Interviewer: The target is an Htaa domain-containing protein from Nocardioides, possibly just one domain of it, and the binder is a 66-residue minibinder.

Target sequence: MTSTTETDRAGAPAHGLRWGIKASFIDYVRRMPGGQGTIADGAVPVGTAEVLFTLDPTPPVGTSPGTTRAWAFAGDVRFAGHGGMMFVRLALPRLEVAPGGSARLTIEDPHQRPDAPRIPLVDLTLVQHPSPEAAADGVELWASDDVRLTAEGVALFNDVYAAGEPFEPLTVVVPIGSGTV

Starting binder: VSLDAILDFLKFFAQIVKNFAKKHSKKATKKLYKQLSEDFEEFLENDPNDFDGDPNGLTFRRKRRR

A model of the two together, with the target as the first chain:
Amino acid sequence: MTSTTETDRAGAPAHGLRWGIKASFIDYVRRMPGGQGTIADGAVPVGTAEVLFTLDPTPPVGTSPGTTRAWAFAGDVRFAGHGGMMFVRLALPRLEVAPGGSARLTIEDPHQRPDAPRIPLVDLTLVQHPSPEAAADGVELWASDDVRLTAEGVALFNDVYAAGEPFEPLTVVVPIGSGTV
Amino acid sequence: VSLDAILDFLKFFAQIVKNFAKKHSKKATKKLYKQLSEDFEEFLENDPNDFDGDPNGLTFRRKRRR
């Protein structure tokens, strides 16, 4: 049996964080005159509405107390409009998971200021899903359908959304046992 | 055009004008408001999948007609 049968089929996700971010926001930017979006630096588009932030093989350091799993992802995703008066940059996401599945996704400071702390973007409930197909491929599948903007993330979207605003569901595919803290 | 996308445009519109008005003249603010109102009219007509860029992804640039 060759390795080209099951594992080479289209639709099997690469390692990373797959996320639609916020569908209404993206629709707004795509319709806006002068609207722009870019995906770069280890992020790739998935379909017309999602981004895969590929897994960074270098484990994150300096995780918060109580974290049991943590992953770092590559990518730089930008949206702009209104002559630059709207600008959103989501780069280098990092995911930290606590016991019970409470999780937080942080991003690099969008202005890349020296020594600036990472910015919490969303809080979520992350659940590992058993999958014989994933296990056969040597990966874990995690998902959340409860992804909500943090208070710190409000300013990242020009104060348009309140803390707790629902964002799109996300999935995470990572090597078995990876990210153990 | 989805209702949520319309609401997003209007919310961003309002916040941009509000923040601009804090730092700029009344005349400049009226000019910005007029431009954003024209952008809103174009936004309502635009197809979100009809833009310059990668047809299968989020990498795109929409030309401004005005």
């Amino acid at each position: 049996m060759t390795s080209t049968t099951e594992t080479d089929r289209a639709g099997a996700p690469a390692h990373g964080l797959r996320w639609g971010i916020k569908a209404s926001f993206i629709d707004y930017v795509r319709r806006m005159p002068g609207g722009q979006g870019t995906i770069a630096d280890g992020a790739v588009p998935v379909g017309t509405a999602e981004v895969l932030f590929t897994l960074d093989p270098t484990p994150p350091v300096g995780t918060s107390p109580g974290t049991t799993r943590a992953w770092a992802f590559a990518g730089d995703v930008r949206f702009a409009g209104h002559g630059g008066m709207m600008f959103v940059r989501l780069a280098l996401p990092r995911l930290e998971v606590a016991p019970g599945g409470s999780a937080r996704l942080t991003i690099e400071d969008p202005h890349q200021r020296p020594d600036a702390p990472r910015i919490p973007l969303v809080d979520l409930t992350l659940v590992q899903h058993p999958s014989p197909e994933a296990a056969a491929d040597g990966v874990e599948l995690w998902a959340s359908d409860d992804v909500r903007l943090t208070a710190e993330g409000v300013a990242l979207f020009n104060d348009v959304y309140a803390a707790g605003e629902p964002f799109e569901p996300l999935t995470v595919v990572v090597p078995i046992g990876s990210g153990t803290v | 055009v989805s209702l949520d996308a319309i609401l997003d445009f209007l919310k961003f519109f309002a916040q941009i004008v509000k923040n601009f008005a804090k730092k700029h003249s009344k005349k400049a603010t009226k000019k910005l408001y007029k431009q954003l109102s024209e952008d809103f009219e174009e936004f309502l007509e635009n197809d979100p999948n009809d833009f310059d860029g990668d047809p299968n992804g989020l990498t795109f640039r929409r030309k401004r007609r005005r």

What is the site like?

Designer: It includes a target helix from Ser24 to Arg31, the strand that follows, and patches around His82 and Val160. All the structures and changes in binding here come from computation, not measurement.

Interviewer: Each candidate is made from the best design so far, the reference, and compared with it. Binder Leu36, in the second helix, rests against target His82. True or false: Leu36 to Lys strengthens binding.

Designer: False; predicted binding gets weaker, so leucine stays. Lysine keeps the contact and adds a hydrogen bond to His82, but that probably fails to repay the cost of partly burying a charge.

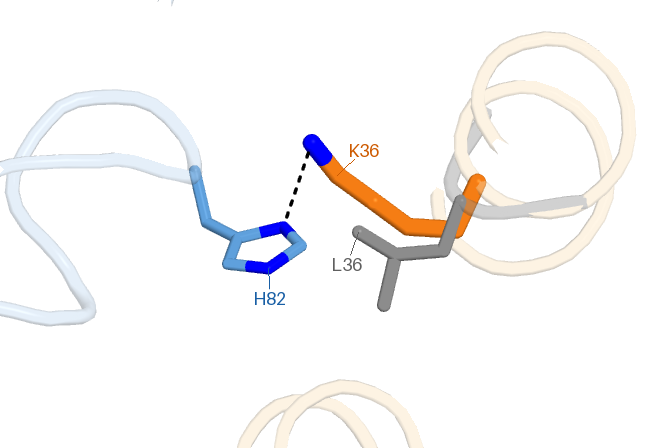
Leu36 to Lys beside target His82, with the old side chain gray, the new one orange and target residues blue. The close-ups each come from a single predicted structure, whose polar contacts are dashed; the text follows the consensus of the predictions, so the two can differ.

Interviewer: Binder Phe12, in the first helix, nestles among target Phe25, Tyr28, Met86, Phe157, Asn158 and Val160. Binder Phe43, in the second, meets target Tyr28 and Arg31. Tell me plainly whether Phe12 to Asn with Phe43 to Leu helps or harms.

Designer: It harms predicted binding severely, and both are dropped. The binder can no longer be placed reliably on the target. A small polar residue plausibly suits that greasy pocket poorly, though either replacement could contribute.

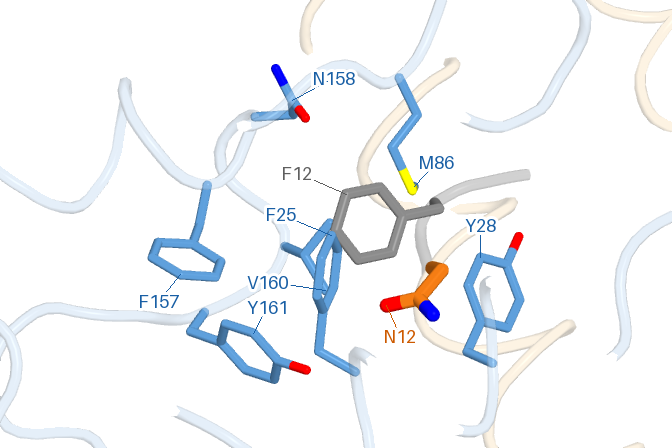
Phe12 to Asn, with target residues including Phe25, Tyr28, Met86 and Phe157.

Interviewer: Back to binder Leu36, against target His82. What happens to affinity with Leu36 to Phe?

Designer: Predicted affinity rises, and this becomes the reference. Phe36 still meets His82, where a broad aromatic face may fit the histidine ring better. Elsewhere, binder Phe12 gains contact with target Tyr161, and binder Leu58 with target Glu50.

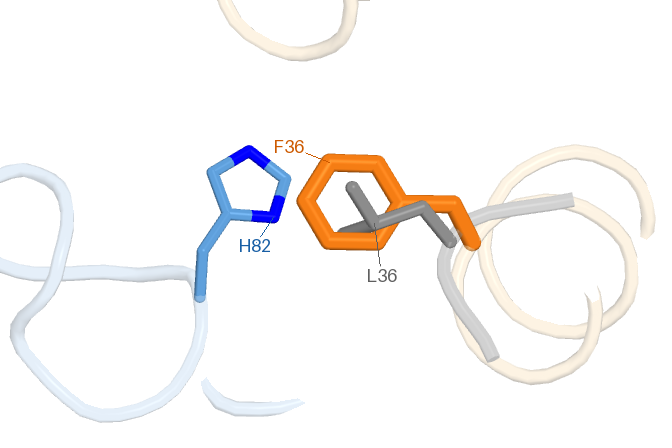
Leu36 to Phe beside target His82.

Interviewer: Binder Asn19, in the first helix, has no lasting target contact, while Phe51, in a binder loop, lies against target Arg30. True or false: Asn19 to Arg with Phe51 to Val strengthens binding.

Designer: False; modelled binding weakens, so neither is kept. Arg19 only grazes target Asn158, and Val51 hardly reaches Arg30. Some contacts form elsewhere, but binder Ser2 and Ala5 lose their hold on the target helix. The replacements' effects can't be separated here.

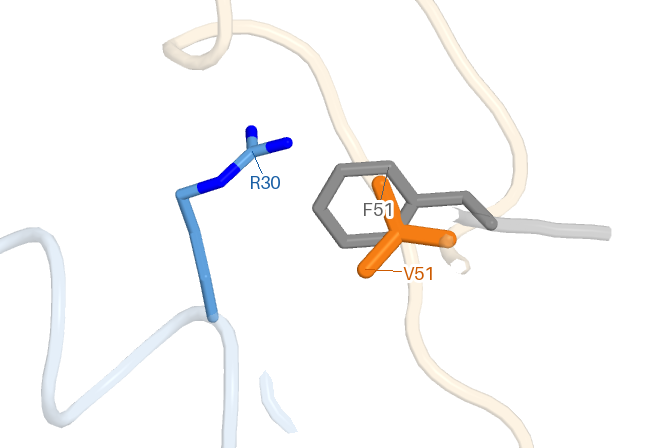
Phe51 to Val beside target Arg30.

Interviewer: Binder Phe9, in the first helix, touches target Tyr28 and His82; binder Tyr33, in the second, has no regular partner on the target. Does Phe9 to Tyr with Tyr33 to Leu help or harm?

Designer: Neither, really, in the prediction, and the reference stands. Tyr9 keeps the same partners, presumably because the ring is preserved, and Leu33 stays out of the interface.

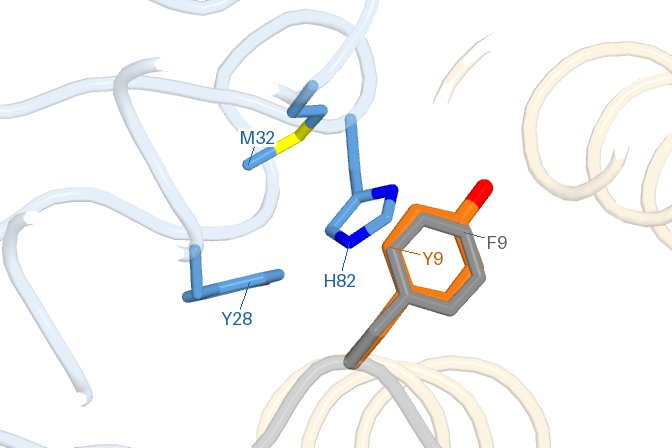
Phe9 to Tyr among target Tyr28, Met32 and His82.

Interviewer: Neither Ser37, in the binder's second helix, nor Pro55, in its loop, holds on to the target. What happens to affinity with Ser37 to Thr and Pro55 to Gly?

Designer: Computed affinity holds steady, and neither is adopted. The new residues don't engage the target either. Binder Asn56 gains a hydrogen bond to the backbone of target Gly47, perhaps because glycine frees the loop, but other contacts are lost.

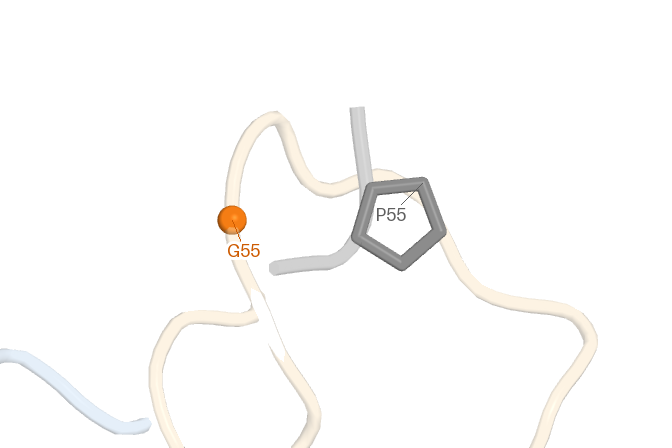
Pro55 to Gly, with the old binder laid onto the new pose and no target residue near enough to draw.

Interviewer: Binder Phe20, in the first helix, just brushes target Met85. True or false: Phe20 to Thr strengthens binding.

Designer: False; predicted binding gets weaker, and Phe20 stays. Thr20 has no lasting target contact, and binder Phe36 loses touch with target His82. The large ring may brace the binder's helices from within, and threonine is also a poorer helix former.

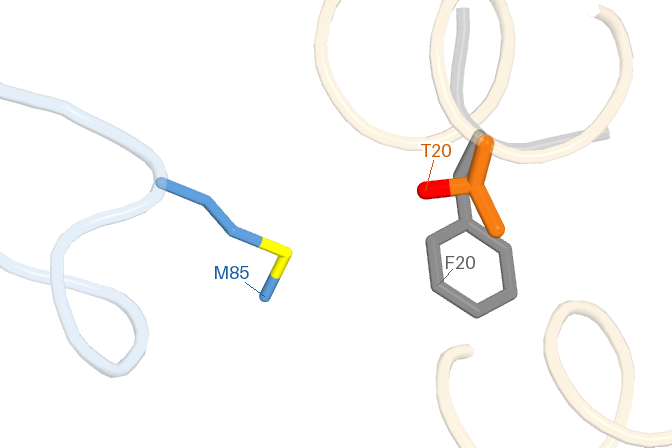
Phe20 to Thr near target Met85.

Interviewer: Take binder Phe9 again, against target Tyr28 and His82, and binder Ser37, off the interface. Tell me plainly whether Phe9 to Tyr with Ser37 to Thr helps or harms.

Designer: Neither; predicted binding is about the same, so the reference remains. Tyr9 meets the same residues and Thr37 finds no partner. Both replacements are conservative, which may be why so little shifts.

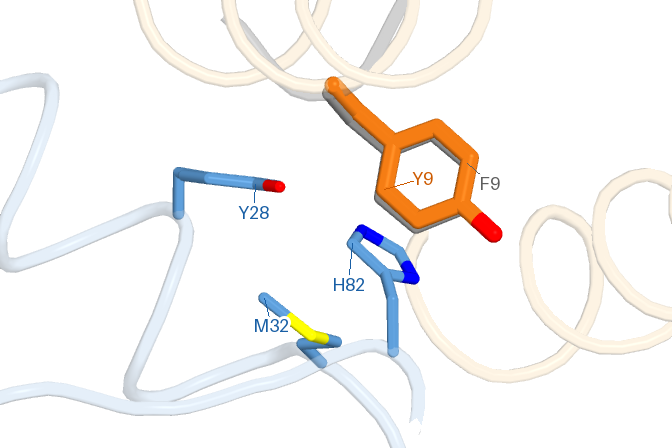
Phe9 to Tyr with target Tyr28, Met32 and His82.

Interviewer: Binder Gln35, in the second helix, makes no consistent contact with the target. What happens to affinity when Gln35 to Ile is introduced?

Designer: Modelled affinity holds steady, and glutamine is retained. Ile35 doesn't engage the target, so its hydrophobic surface probably has nothing there to cover. Two contacts from the binder's loop disappear without evident cost.

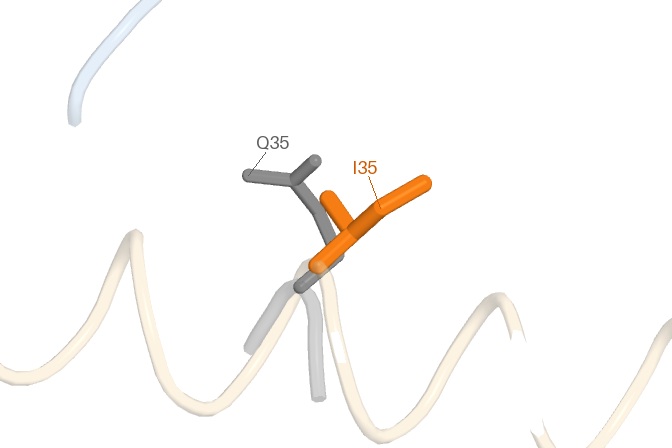
Gln35 to Ile, with no target residue close enough to draw.

Interviewer: Now binder Phe9 alone, between target Tyr28 and His82. True or false: Phe9 to Tyr strengthens binding.

Designer: False; computed binding is essentially unchanged, and the candidate is set aside. Tyr9 lies against the same pair. Its hydroxyl seems to be tolerated, but forms no hydrogen bond to the target.

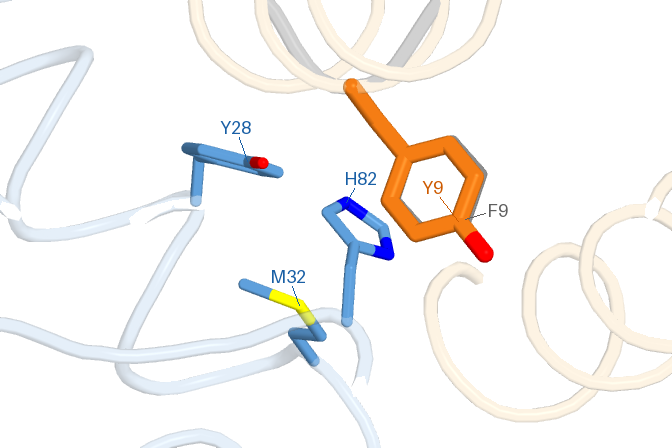
Phe9 to Tyr next to target Tyr28, Met32 and His82.

Interviewer: Binder Phe12 fills its pocket, which now includes target Tyr161, and binder Phe43 leans on target Tyr28 and Arg31. Does Phe12 to Gln with Phe43 to Tyr help or harm?

Designer: It harms predicted binding, and neither is carried forward. Gln12 keeps only target Tyr28 and Val160, whereas Tyr43 retains its partners and adds target Met32. That points to the poorly filled pocket as the likelier cause, though the pair doesn't isolate it.

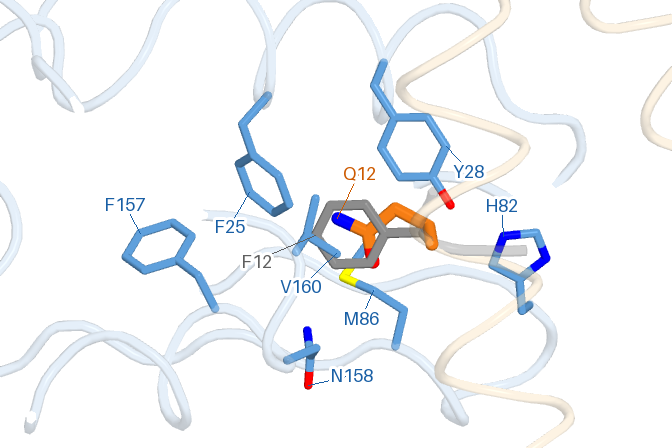
Phe12 to Gln among target residues including Phe25, Tyr28, Met86 and Val160.

Interviewer: Binder Ser37 has no regular target partner. What happens to affinity with Ser37 to Thr by itself?

Designer: Expected affinity holds steady, so serine stays. Thr37 also remains off the interface, where an extra methyl group presumably matters little.

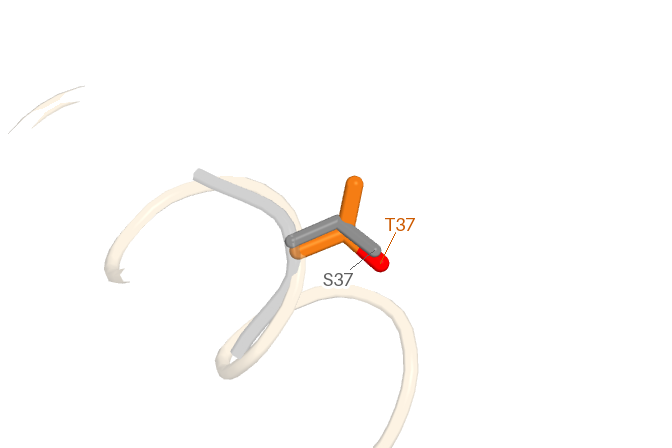
Ser37 to Thr, with no target residue within drawing range.

Interviewer: Binder Phe36 sits against target His82. True or false: Phe36 to Val strengthens binding.

Designer: False; modelled binding gets weaker, and Phe36 is kept. Valine scarcely reaches the histidine. Taken with leucine and lysine, this suggests the position needs both reach and a nonpolar surface, which phenylalanine supplies best of the four.

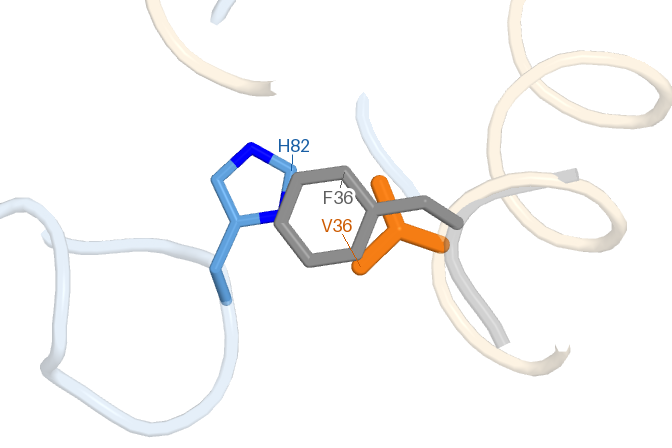
Phe36 to Val beside target His82.

Interviewer: Return to binder Phe12, in the target pocket lined by Phe25, Tyr28, Met86, Phe157 and their neighbours. Tell me plainly whether Phe12 to Ile helps or harms.

Designer: It harms, by the prediction, so phenylalanine remains. Ile12 touches target Phe25, Tyr28 and Val160 but loses Met86, Phe157, Asn158 and Tyr161. This replacement isolates the position, and being hydrophobic is apparently not enough. The pocket seems to need a large, flat ring, which would also fit the asparagine and glutamine candidates.

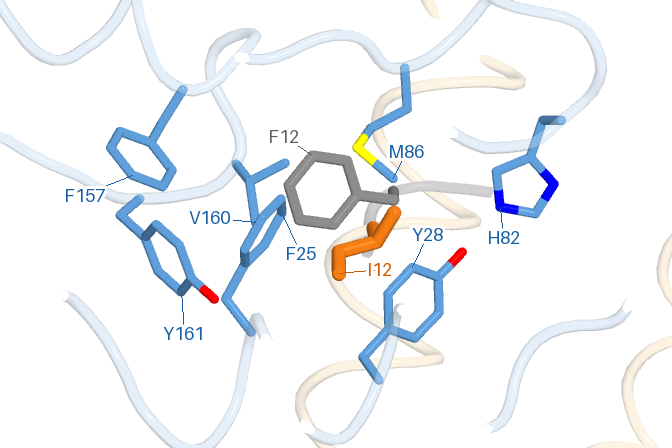
Phe12 to Ile among target residues including Phe25, Tyr28, Phe157 and Val160.

Interviewer: Binder Asp8, in the first helix, hydrogen-bonds to target Ser24, Tyr161 and the backbone of Phe25, and touches Tyr28. What happens to affinity with Asp8 to Glu?

Designer: Predicted affinity holds steady, and aspartate stays. Glu8 keeps those hydrogen bonds and also rests on Phe25, while binder Ser2 and Ala5 lose contacts with the target helix. The shared carboxylate probably matters more than the side chain's length.

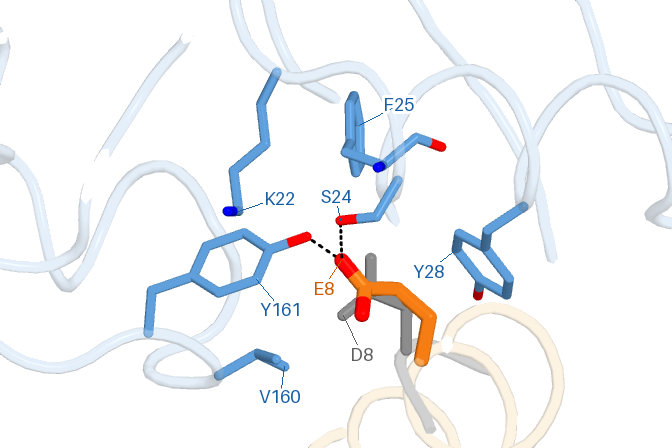
Asp8 to Glu with target residues including Ser24, Phe25, Tyr28 and Tyr161.

Interviewer: Binder Phe51 lies against target Arg30. Phe60, in the binder's strand, contacts target Val29, Arg30, Gly35, Gln36 and Gly37, pairing backbones with Gly37. True or false: Phe51 to Val with Phe60 to Tyr strengthens binding.

Designer: False; computed binding is essentially unchanged, and neither is adopted. Val51 only skims Arg30. Tyr60 loses Val29 and Gly35 but keeps the backbone hydrogen bond, which may be what counts. So Val51 is tolerated here, unlike in the candidate with Arg19, though its effect alone is unknown.

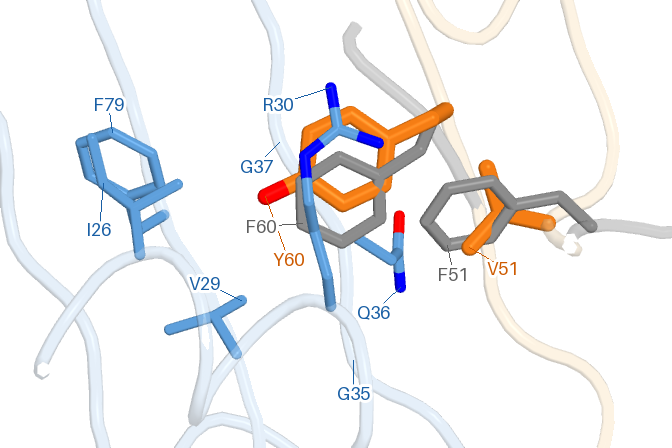
Phe60 to Tyr and Phe51 to Val, with target residues including Val29, Arg30, Gln36 and Gly37.

Interviewer: Binder Phe9 touches target Tyr28 and His82, while binder Phe13, a helical turn along, has no lasting target contact. Does Phe9 to Tyr with Phe13 to Met help or harm?

Designer: It helps predicted binding, and this becomes the reference. Tyr9 adds target Met32 to its partners, and Met13 lightly brushes His82. Since Tyr9 alone is neutral, Met13 appears to make the difference, either by itself or together with the tyrosine. Flexible methionine may let the nearby rings settle, but the small contact changes don't fully explain the gain.

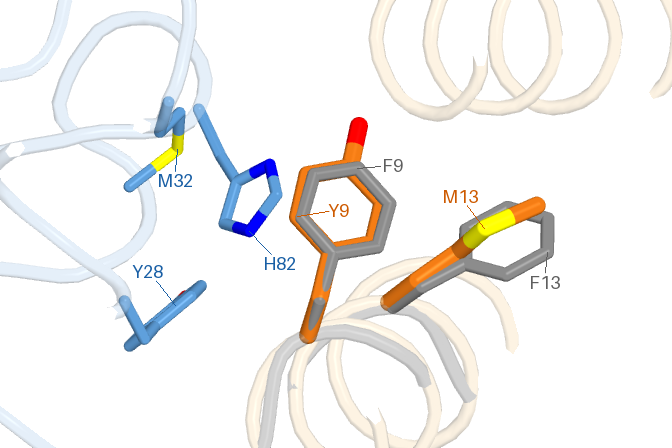
Phe9 to Tyr and Phe13 to Met, with target Tyr28, Met32 and His82.

Interviewer: Which design is best overall?

Designer: That one, carrying Phe9 to Tyr, Phe13 to Met and Leu36 to Phe. It is predicted to bind far better than the starting binder.

Final binder: VSLDAILDYLKFMAQIVKNFAKKHSKKATKKLYKQFSEDFEEFLENDPNDFDGDPNGLTFRRKRRR

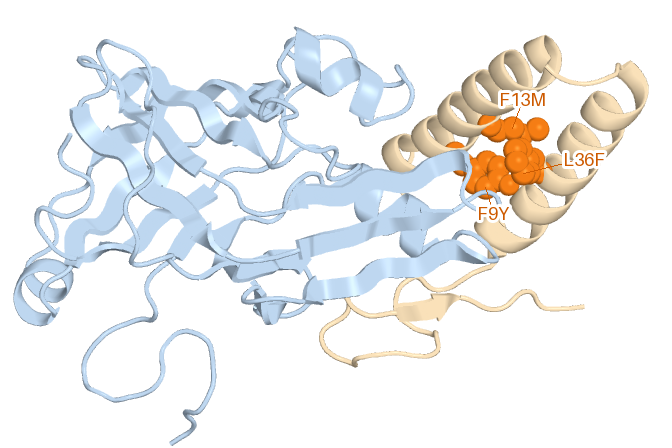
The whole final complex, with the target pale blue, the binder pale orange and side chains that differ from the start as orange spheres.

Interviewer: So what does this target want from a binder?

Designer: The predictions favor aromatic side chains on the binder's two helices: phenylalanine at 12 in the pocket around target Phe25, Tyr28 and Phe157, phenylalanine at 36 against target His82, and phenylalanine or tyrosine at 9, with the best result pairing Tyr9 with Met13. At binder position 8, either acidic residue supplies the hydrogen bonds to target Ser24 and Tyr161.

In the final model, binder Phe43 also covers target Tyr28, Arg31 and Met32, binder Leu58 sits among target Ile26, Ile39, Val51 and Phe79, and binder Phe60 and Arg62 pair backbones with the target strand, though no candidate isolates their contributions.

The predictions disfavor smaller or polar side chains at binder position 12, lysine or valine at 36, and threonine in place of Phe20, which seems to support the interface from behind. They give no reason to trade a well-fitted nonpolar contact for an extra hydrogen bond.